# Minibinder design against glutathione S-transferase 1

This site on glutathione S-transferase 1 from Chromadorea sets aromatic and aliphatic side chains, carried on helices and an adjoining loop, among lysines and glutamates. A binder has to cover the nonpolar surface while leaving the nearby charges and backbone groups either paired or exposed to water.

Target sequence: MSAVPRWKLTYFNSRGRAETIRLLFAQADVPYEDIRIDRTQWSALKEKTPFGQLPILEVDGKVLAQSRAIEKYLAKTFGLNGKTDWESAKIDELIQSMEDLHNKLSPWFTEQDGVKKVEIFTRLFEEEITPFLKRCEQFLIKNGTGYFVGDQLTLADLALYDILSYFDEKLMPGHLHKYPKLAEFIEQVGNLPNIKAWVQMRPKTGH

Starting minibinder, 73 residues: MIVLFKRNLETKKYELVENPGLSEEEIKEILKELSKKTKDPFAPGYIKKNFLVLALYDEETGKFKKVKYKLKN

All structures and binding effects described here are predicted by computation, and none is measured in the laboratory.

At the start, binder F42 lies against target F121, F125, M172, P173 and H175, and binder Y57 and F64 also meet F125. Binder D40 and E59 form salt bridges with target K178. Each step applies substitutions to the incumbent, the best design so far.

Step 1. Against the starting design, the K6V/G45F variant loses on predicted affinity. Binder K6 originally rests on target P173, while binder G45 grazes target V118. The variant cannot be placed reliably, so its contacts are unknown. Valine may be too short to reach the proline, or phenylalanine too bulky for the space a glycine occupies. Neither substitution is kept.

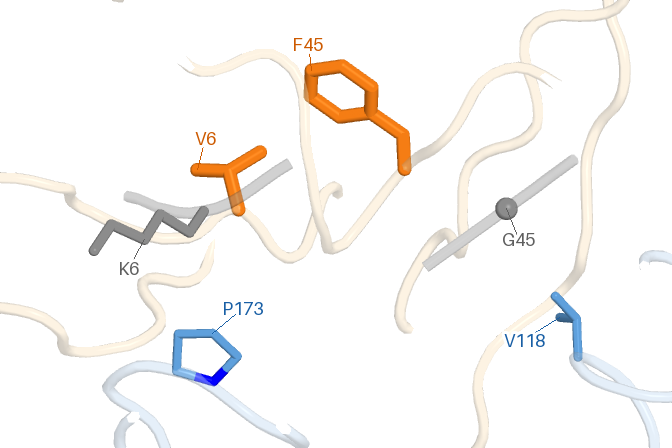
K6V and G45F are overlaid on the earlier design's pose near target V118 and P173, with old side chains gray, new ones orange and target residues blue. Each close-up shows one of several predicted models, with close polar atoms joined by dashes; the text goes by what most predictions agree on, which may be fewer bonds.

Step 2. After L9F and E59G, predicted binding is far worse than the incumbent's. Binder L9 only brushes target G174, whereas binder E59 lies along target K178 and pairs with its charge. No dependable model of the new complex emerges. Glycine cannot make that salt bridge and may loosen the loop, though the added ring could also contribute. The starting design stays.

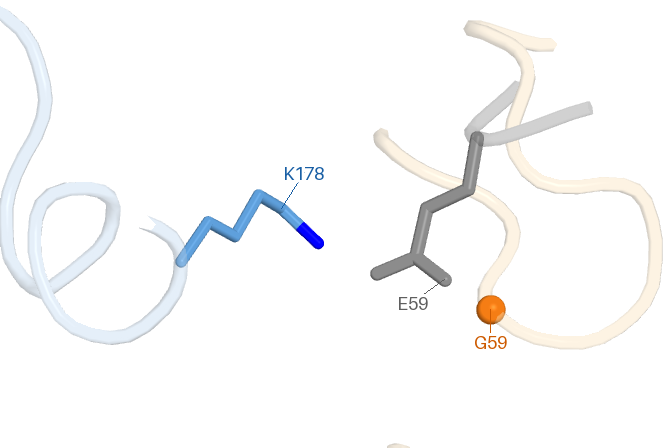
E59G is overlaid on the earlier design's pose beside target K178.

Step 3. The L4Q/P44K variant is predicted to form a far tighter complex than the incumbent. Binder P44 meets only target F121, while K44 keeps that contact, reaches target W108 and L171, and hydrogen bonds to the L171 backbone. Lysine plausibly suits this spot because its methylenes can cover aromatic rings while its amine finds a carbonyl. Binder L4 rests on target P173, but Q4 only skims K170, L171 and P173. Elsewhere, binder I2 gains target W108 and binder F64 gains target F121. The two substitutions share the credit, and both carry forward.

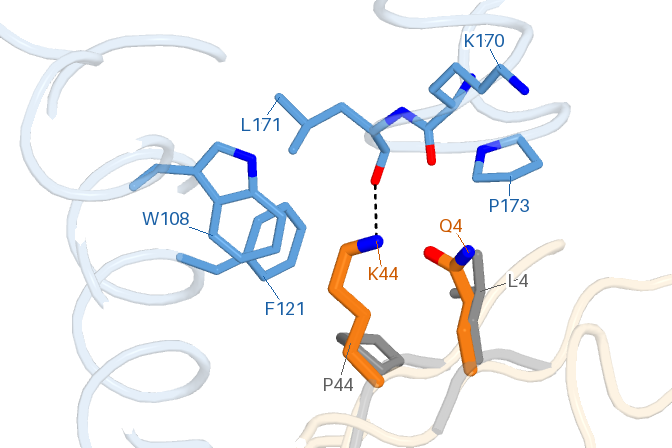
P44K and L4Q are shown with target W108, F121, K170, L171 and P173.

Step 4. Against the new incumbent, the M1N/Y57V/F64K variant loses heavily on predicted affinity. Binder V57 gives up the tyrosine's contact with target F125. Binder K64 still meets target T122 and F125 but loses F121 and E126, including the backbone hydrogen bond. The salt bridge from binder E59 to target K178 also goes. Removing aromatic cover probably outweighs gains such as a hydrogen bond from binder N1 to the target Q112 backbone. The variant is dropped.

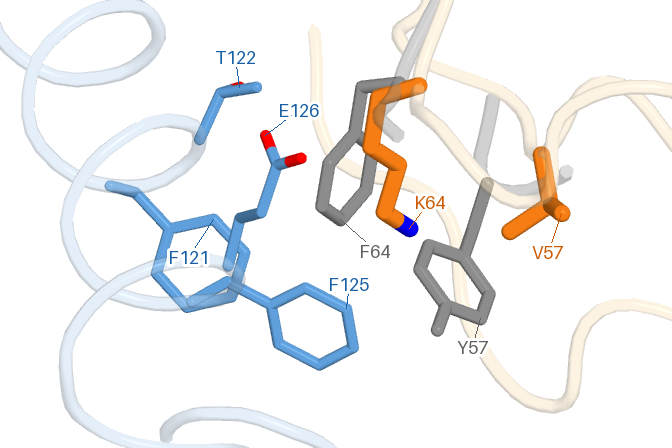
F64K and Y57V are shown with target F121, T122, F125 and E126.

Step 5. With F42S and Y57E, modelled binding is worse than the incumbent's. Of the broad target patch under binder F42, serine retains only P173. Binder position 57 exchanges its contact with target F125 for a salt bridge to target K178. That charge pair may offset part of the lost nonpolar burial, but the incumbent stands.

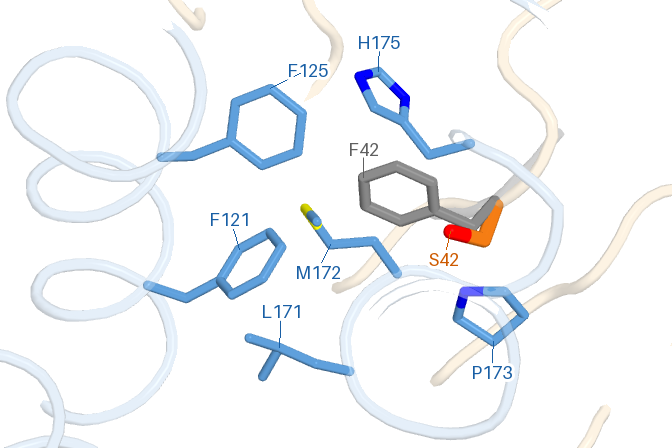
F42S is shown with target F121, F125, L171, M172, P173 and H175.

Step 6. The Q4F/P41V/F64Y variant is expected to bind far less tightly than the incumbent. Beforehand, binder Q4 lightly touches the target around L171, binder P41 sits on target G174 and H177, and binder F64 covers target F121, T122, F125 and E126. The variant's placement is uncertain, so contacts cannot identify the cause. None of these substitutions is retained.

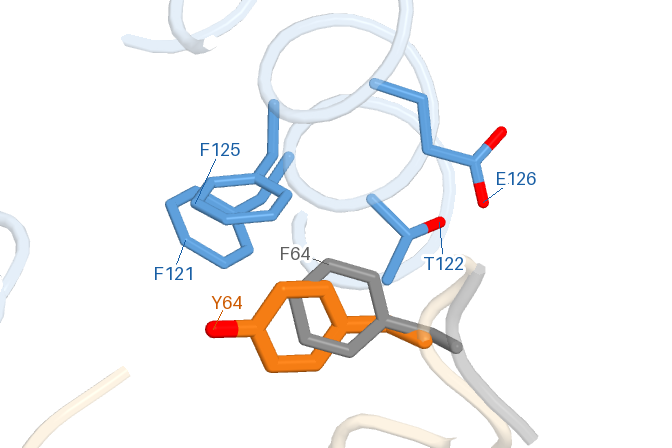
F64Y is shown with target F121, T122, F125 and E126.

Step 7. The Q4L/K44R variant falls far behind the incumbent on predicted affinity. Binder K44 lies against target W108, F121 and L171, and the variant yields no trustworthy geometry for comparison. Leucine restores the starting residue at binder position 4. Arginine preserves the charge at 44, but its broad guanidinium may fit poorly where lysine bonds to the backbone; losing the glutamine may matter too. Q4 and K44 stay.

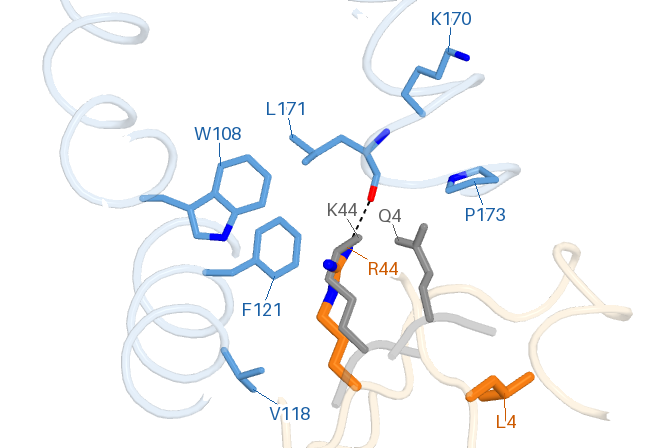
K44R and Q4L are shown with target W108, V118, F121, K170, L171 and P173.

Step 8. After F42A and F64I, computed binding is far worse than the incumbent's. Binder A42, like serine earlier, reaches only target P173. Binder I64 keeps target F121, T122 and F125 and the backbone hydrogen bond to E126, but otherwise no longer rests against E126. A new hydrogen bond from binder D40 to target H175 apparently cannot compensate for the missing rings. Both phenylalanines remain.

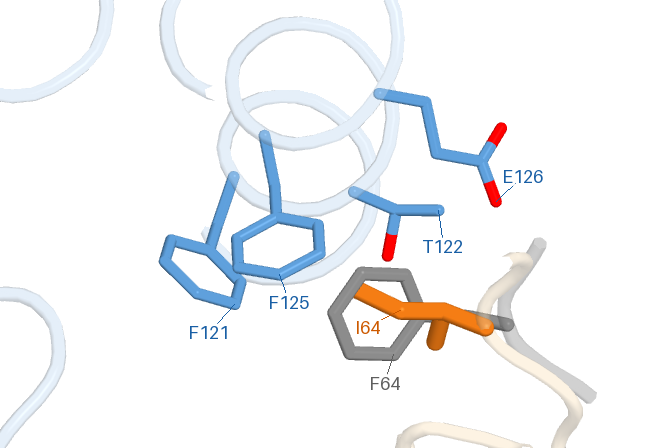
F64I is shown with target F121, T122, F125 and E126.

Step 9. The I2V/E60K variant is predicted to bind more tightly than the incumbent. Binder V2 keeps the isoleucine's contacts with target W108, K117 and V118, losing only G114. Binder position 60 has no lasting target contact with either side chain. Meanwhile, binder Q4 settles onto target P173 and hydrogen bonds to the target K170 backbone. A small shift in seating could underlie the gain, which the substituted residues' own contacts do not explain. Both substitutions carry forward.

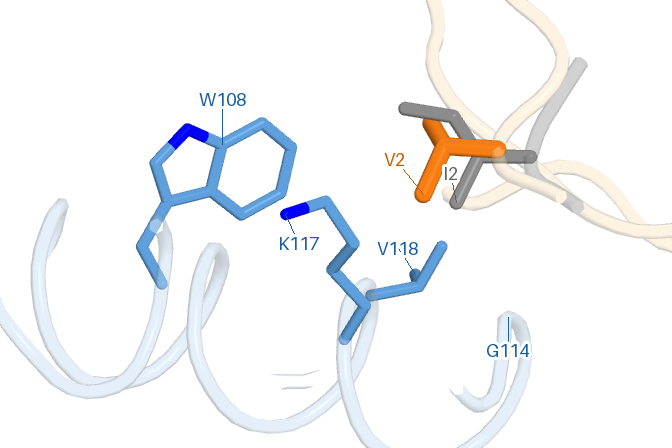
I2V is shown with target W108, G114, K117 and V118.

Step 10. Against this incumbent, the Y57F/E59M variant loses on predicted affinity. Binder F57 meets target F125 as the tyrosine does. Binder M59, however, only grazes target K178, where glutamate supplies close contact and a salt bridge. The missing charge is the likelier cause, although the tyrosine hydroxyl is removed at the same time. The incumbent is unchanged.

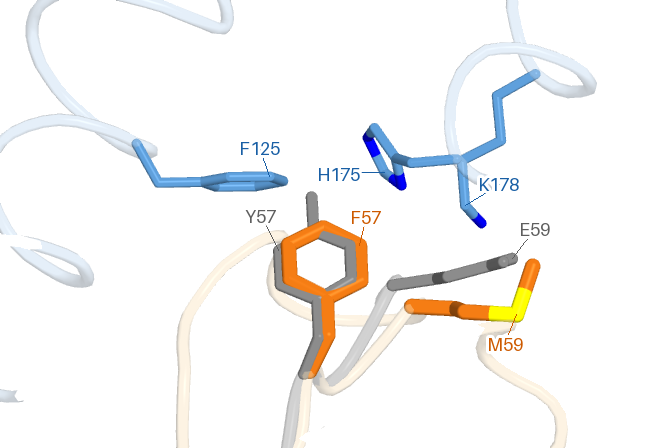
Y57F and E59M are shown with target F125, H175 and K178.

Step 11. With M1A, F42Y and F64Y, predicted binding is far worse than the incumbent's. Binder M1 only skims target Q112 and G114, while binder F42 and F64 both press against target F121 and F125. The new complex is too uncertain to read. Added hydroxyls might crowd this patch or be buried without partners, and the variant is set aside.

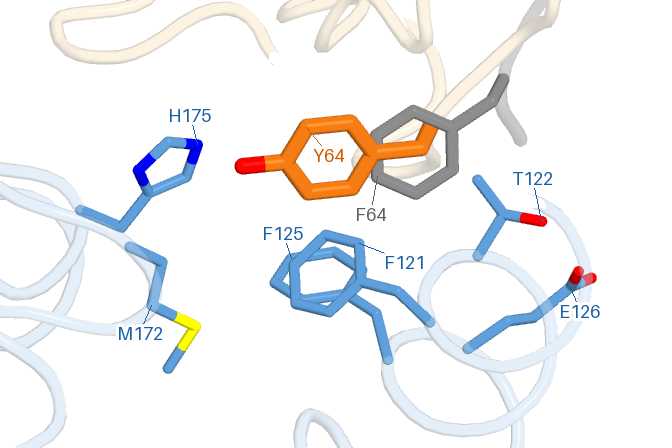
F64Y is shown with target F121, T122, F125, E126, M172 and H175.

Step 12. The P41G/K68P variant is modelled to bind about as tightly as the incumbent. Binder P41 rests on target G174 and H177, whereas glycine just brushes P173, G174 and H175. Binder position 68 makes no persistent target contact either way. Target H175 gains a hydrogen bond from binder D40 and contact with binder Y57, which may balance the loss of the proline ring. The tie leaves the incumbent in place.

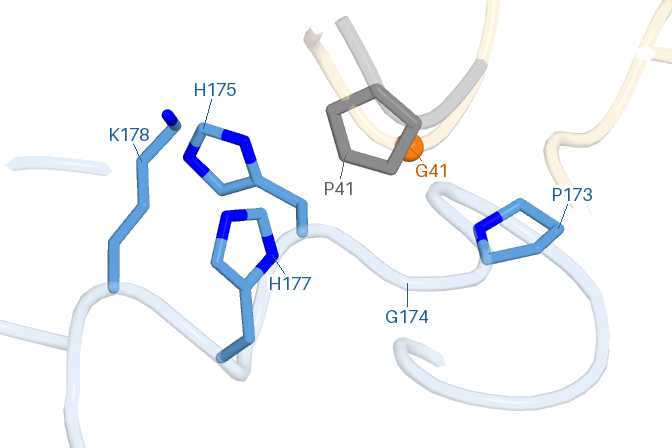
P41G is shown with target P173, G174, H175, H177 and K178.

Step 13. The G62Y/F64K variant loses to the incumbent by a wide margin on predicted affinity. Binder G62 lightly touches target E126, beside the helix surface that binder F64 covers. No reliable arrangement is found for the variant. Lysine may cover that surface poorly, consistent with step 4, and tyrosine may strain a backbone suited to glycine. Neither is adopted.

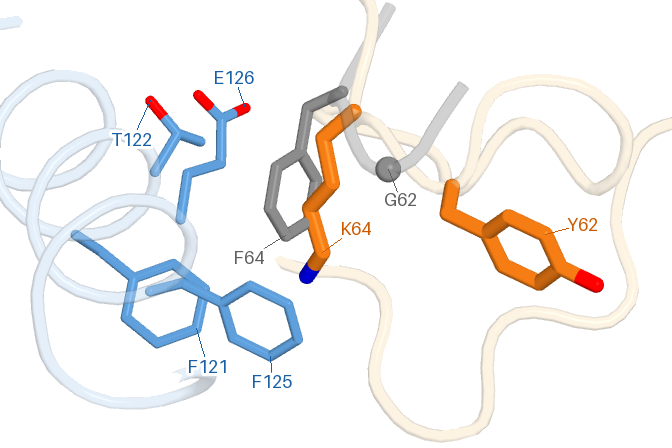
F64K and G62Y are overlaid on the earlier design's pose with target F121, T122, F125 and E126.

Step 14. After K44L and Y57F, expected binding is far worse than the incumbent's. Binder L44 meets target V118 and F121 but loses W108 and L171, along with the backbone hydrogen bond. Binder F57 keeps target F125 and adds H175 and K178. The lost contacts thus lie at position 44, suggesting that nonpolar bulk cannot replace lysine's reach and polar tip. The incumbent holds.

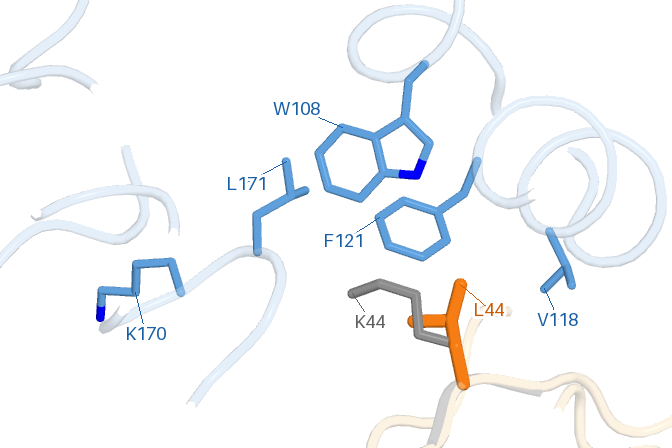
K44L is shown with target W108, V118, F121, K170 and L171.

Step 15. The D40E/E59D/Y69F variant is predicted to form a tighter complex than the incumbent. Binder positions 40 and 59 both keep their salt bridges to target K178, with the first acid lengthened and the second shortened. Binder Y57 gains contact with target H175 and K178, while binder position 69 has no stable target contact before or after. The exchanged lengths may improve the fit around K178, though an indirect effect of F69 is possible. All three substitutions carry forward.

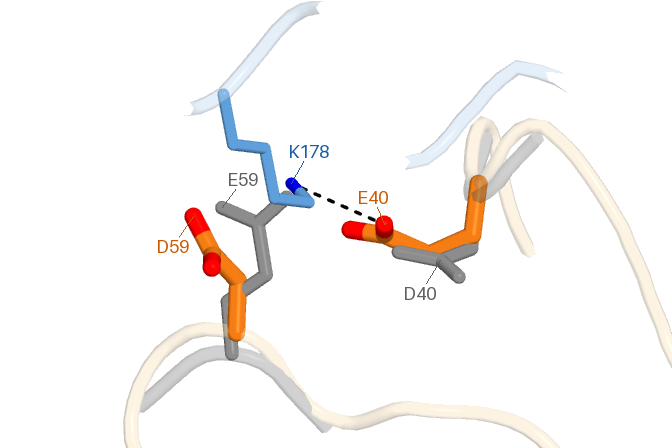
E59D and D40E are shown with target K178.

Step 16. Against the updated incumbent, the K44A/Y57F variant loses on predicted affinity. Binder K44 lies on target W108 and F121 and bonds to the L171 backbone, whereas alanine merely grazes V118 and F121. Binder V2 also loses target W108, and binder P41 loses target H177. Binder F57 matches the tyrosine's contacts, which points to position 44 without isolating it. Neither substitution is kept.

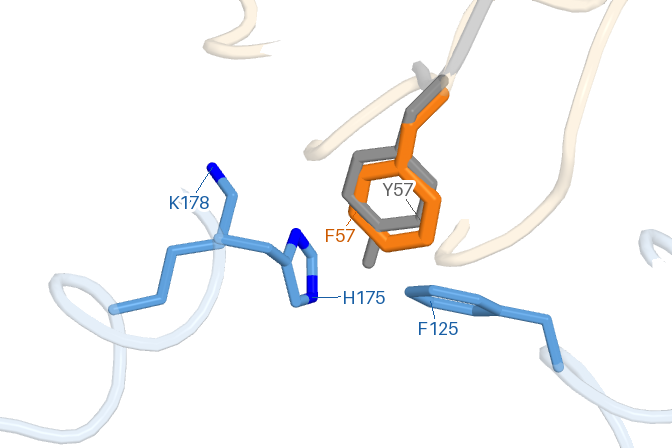
Y57F is shown with target F125, H175 and K178.

The best design overall is the incumbent from step 15, carrying I2V, L4Q, D40E, P44K, E59D, E60K and Y69F. Its interface is modelled with confidence, and its predicted binding is far better than the starting design's.

Final sequence: MVVQFKRNLETKKYELVENPGLSEEEIKEILKELSKKTKEPFAKGYIKKNFLVLALYDDKTGKFKKVKFKLKN

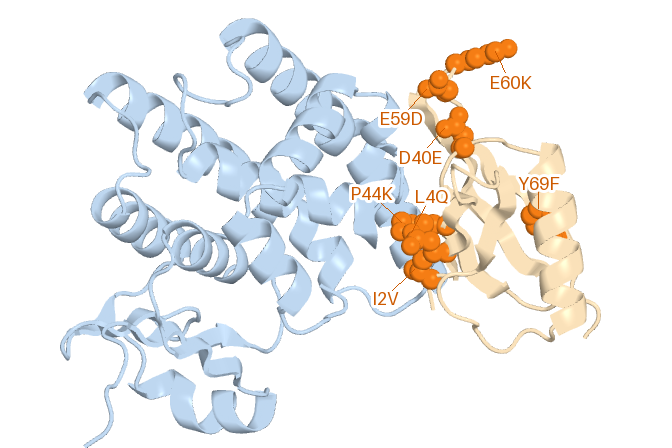
The whole final complex is shown with the target pale blue, the binder pale orange and side chains that differ from the start as orange spheres.

For this target, the predictions favor an aromatic center: phenylalanines at binder positions 42 and 64 over target F121 and F125, with binder Y57 alongside and a backbone hydrogen bond from position 64 to target E126. They favor lysine at binder position 44, spanning target W108 and F121 to reach the L171 backbone. Glutamine at binder position 4 can bond to the target K170 backbone, while a compact valine at binder position 2 joins binder Y46 in covering target V118.

At the edge, the favored design pairs target K178 with acids at binder positions 40 and 59, best as E40 and D59 among the combinations tried. It also retains the untested salt bridge from binder K66 to target E119. Binder position 41 appears more tolerant. The predictions argue against shrinking or adding polarity to binder F42 and F64, replacing K44, or removing the charge at 59. Because every step changes several residues, each preference is inferred from combinations and their modelled contacts.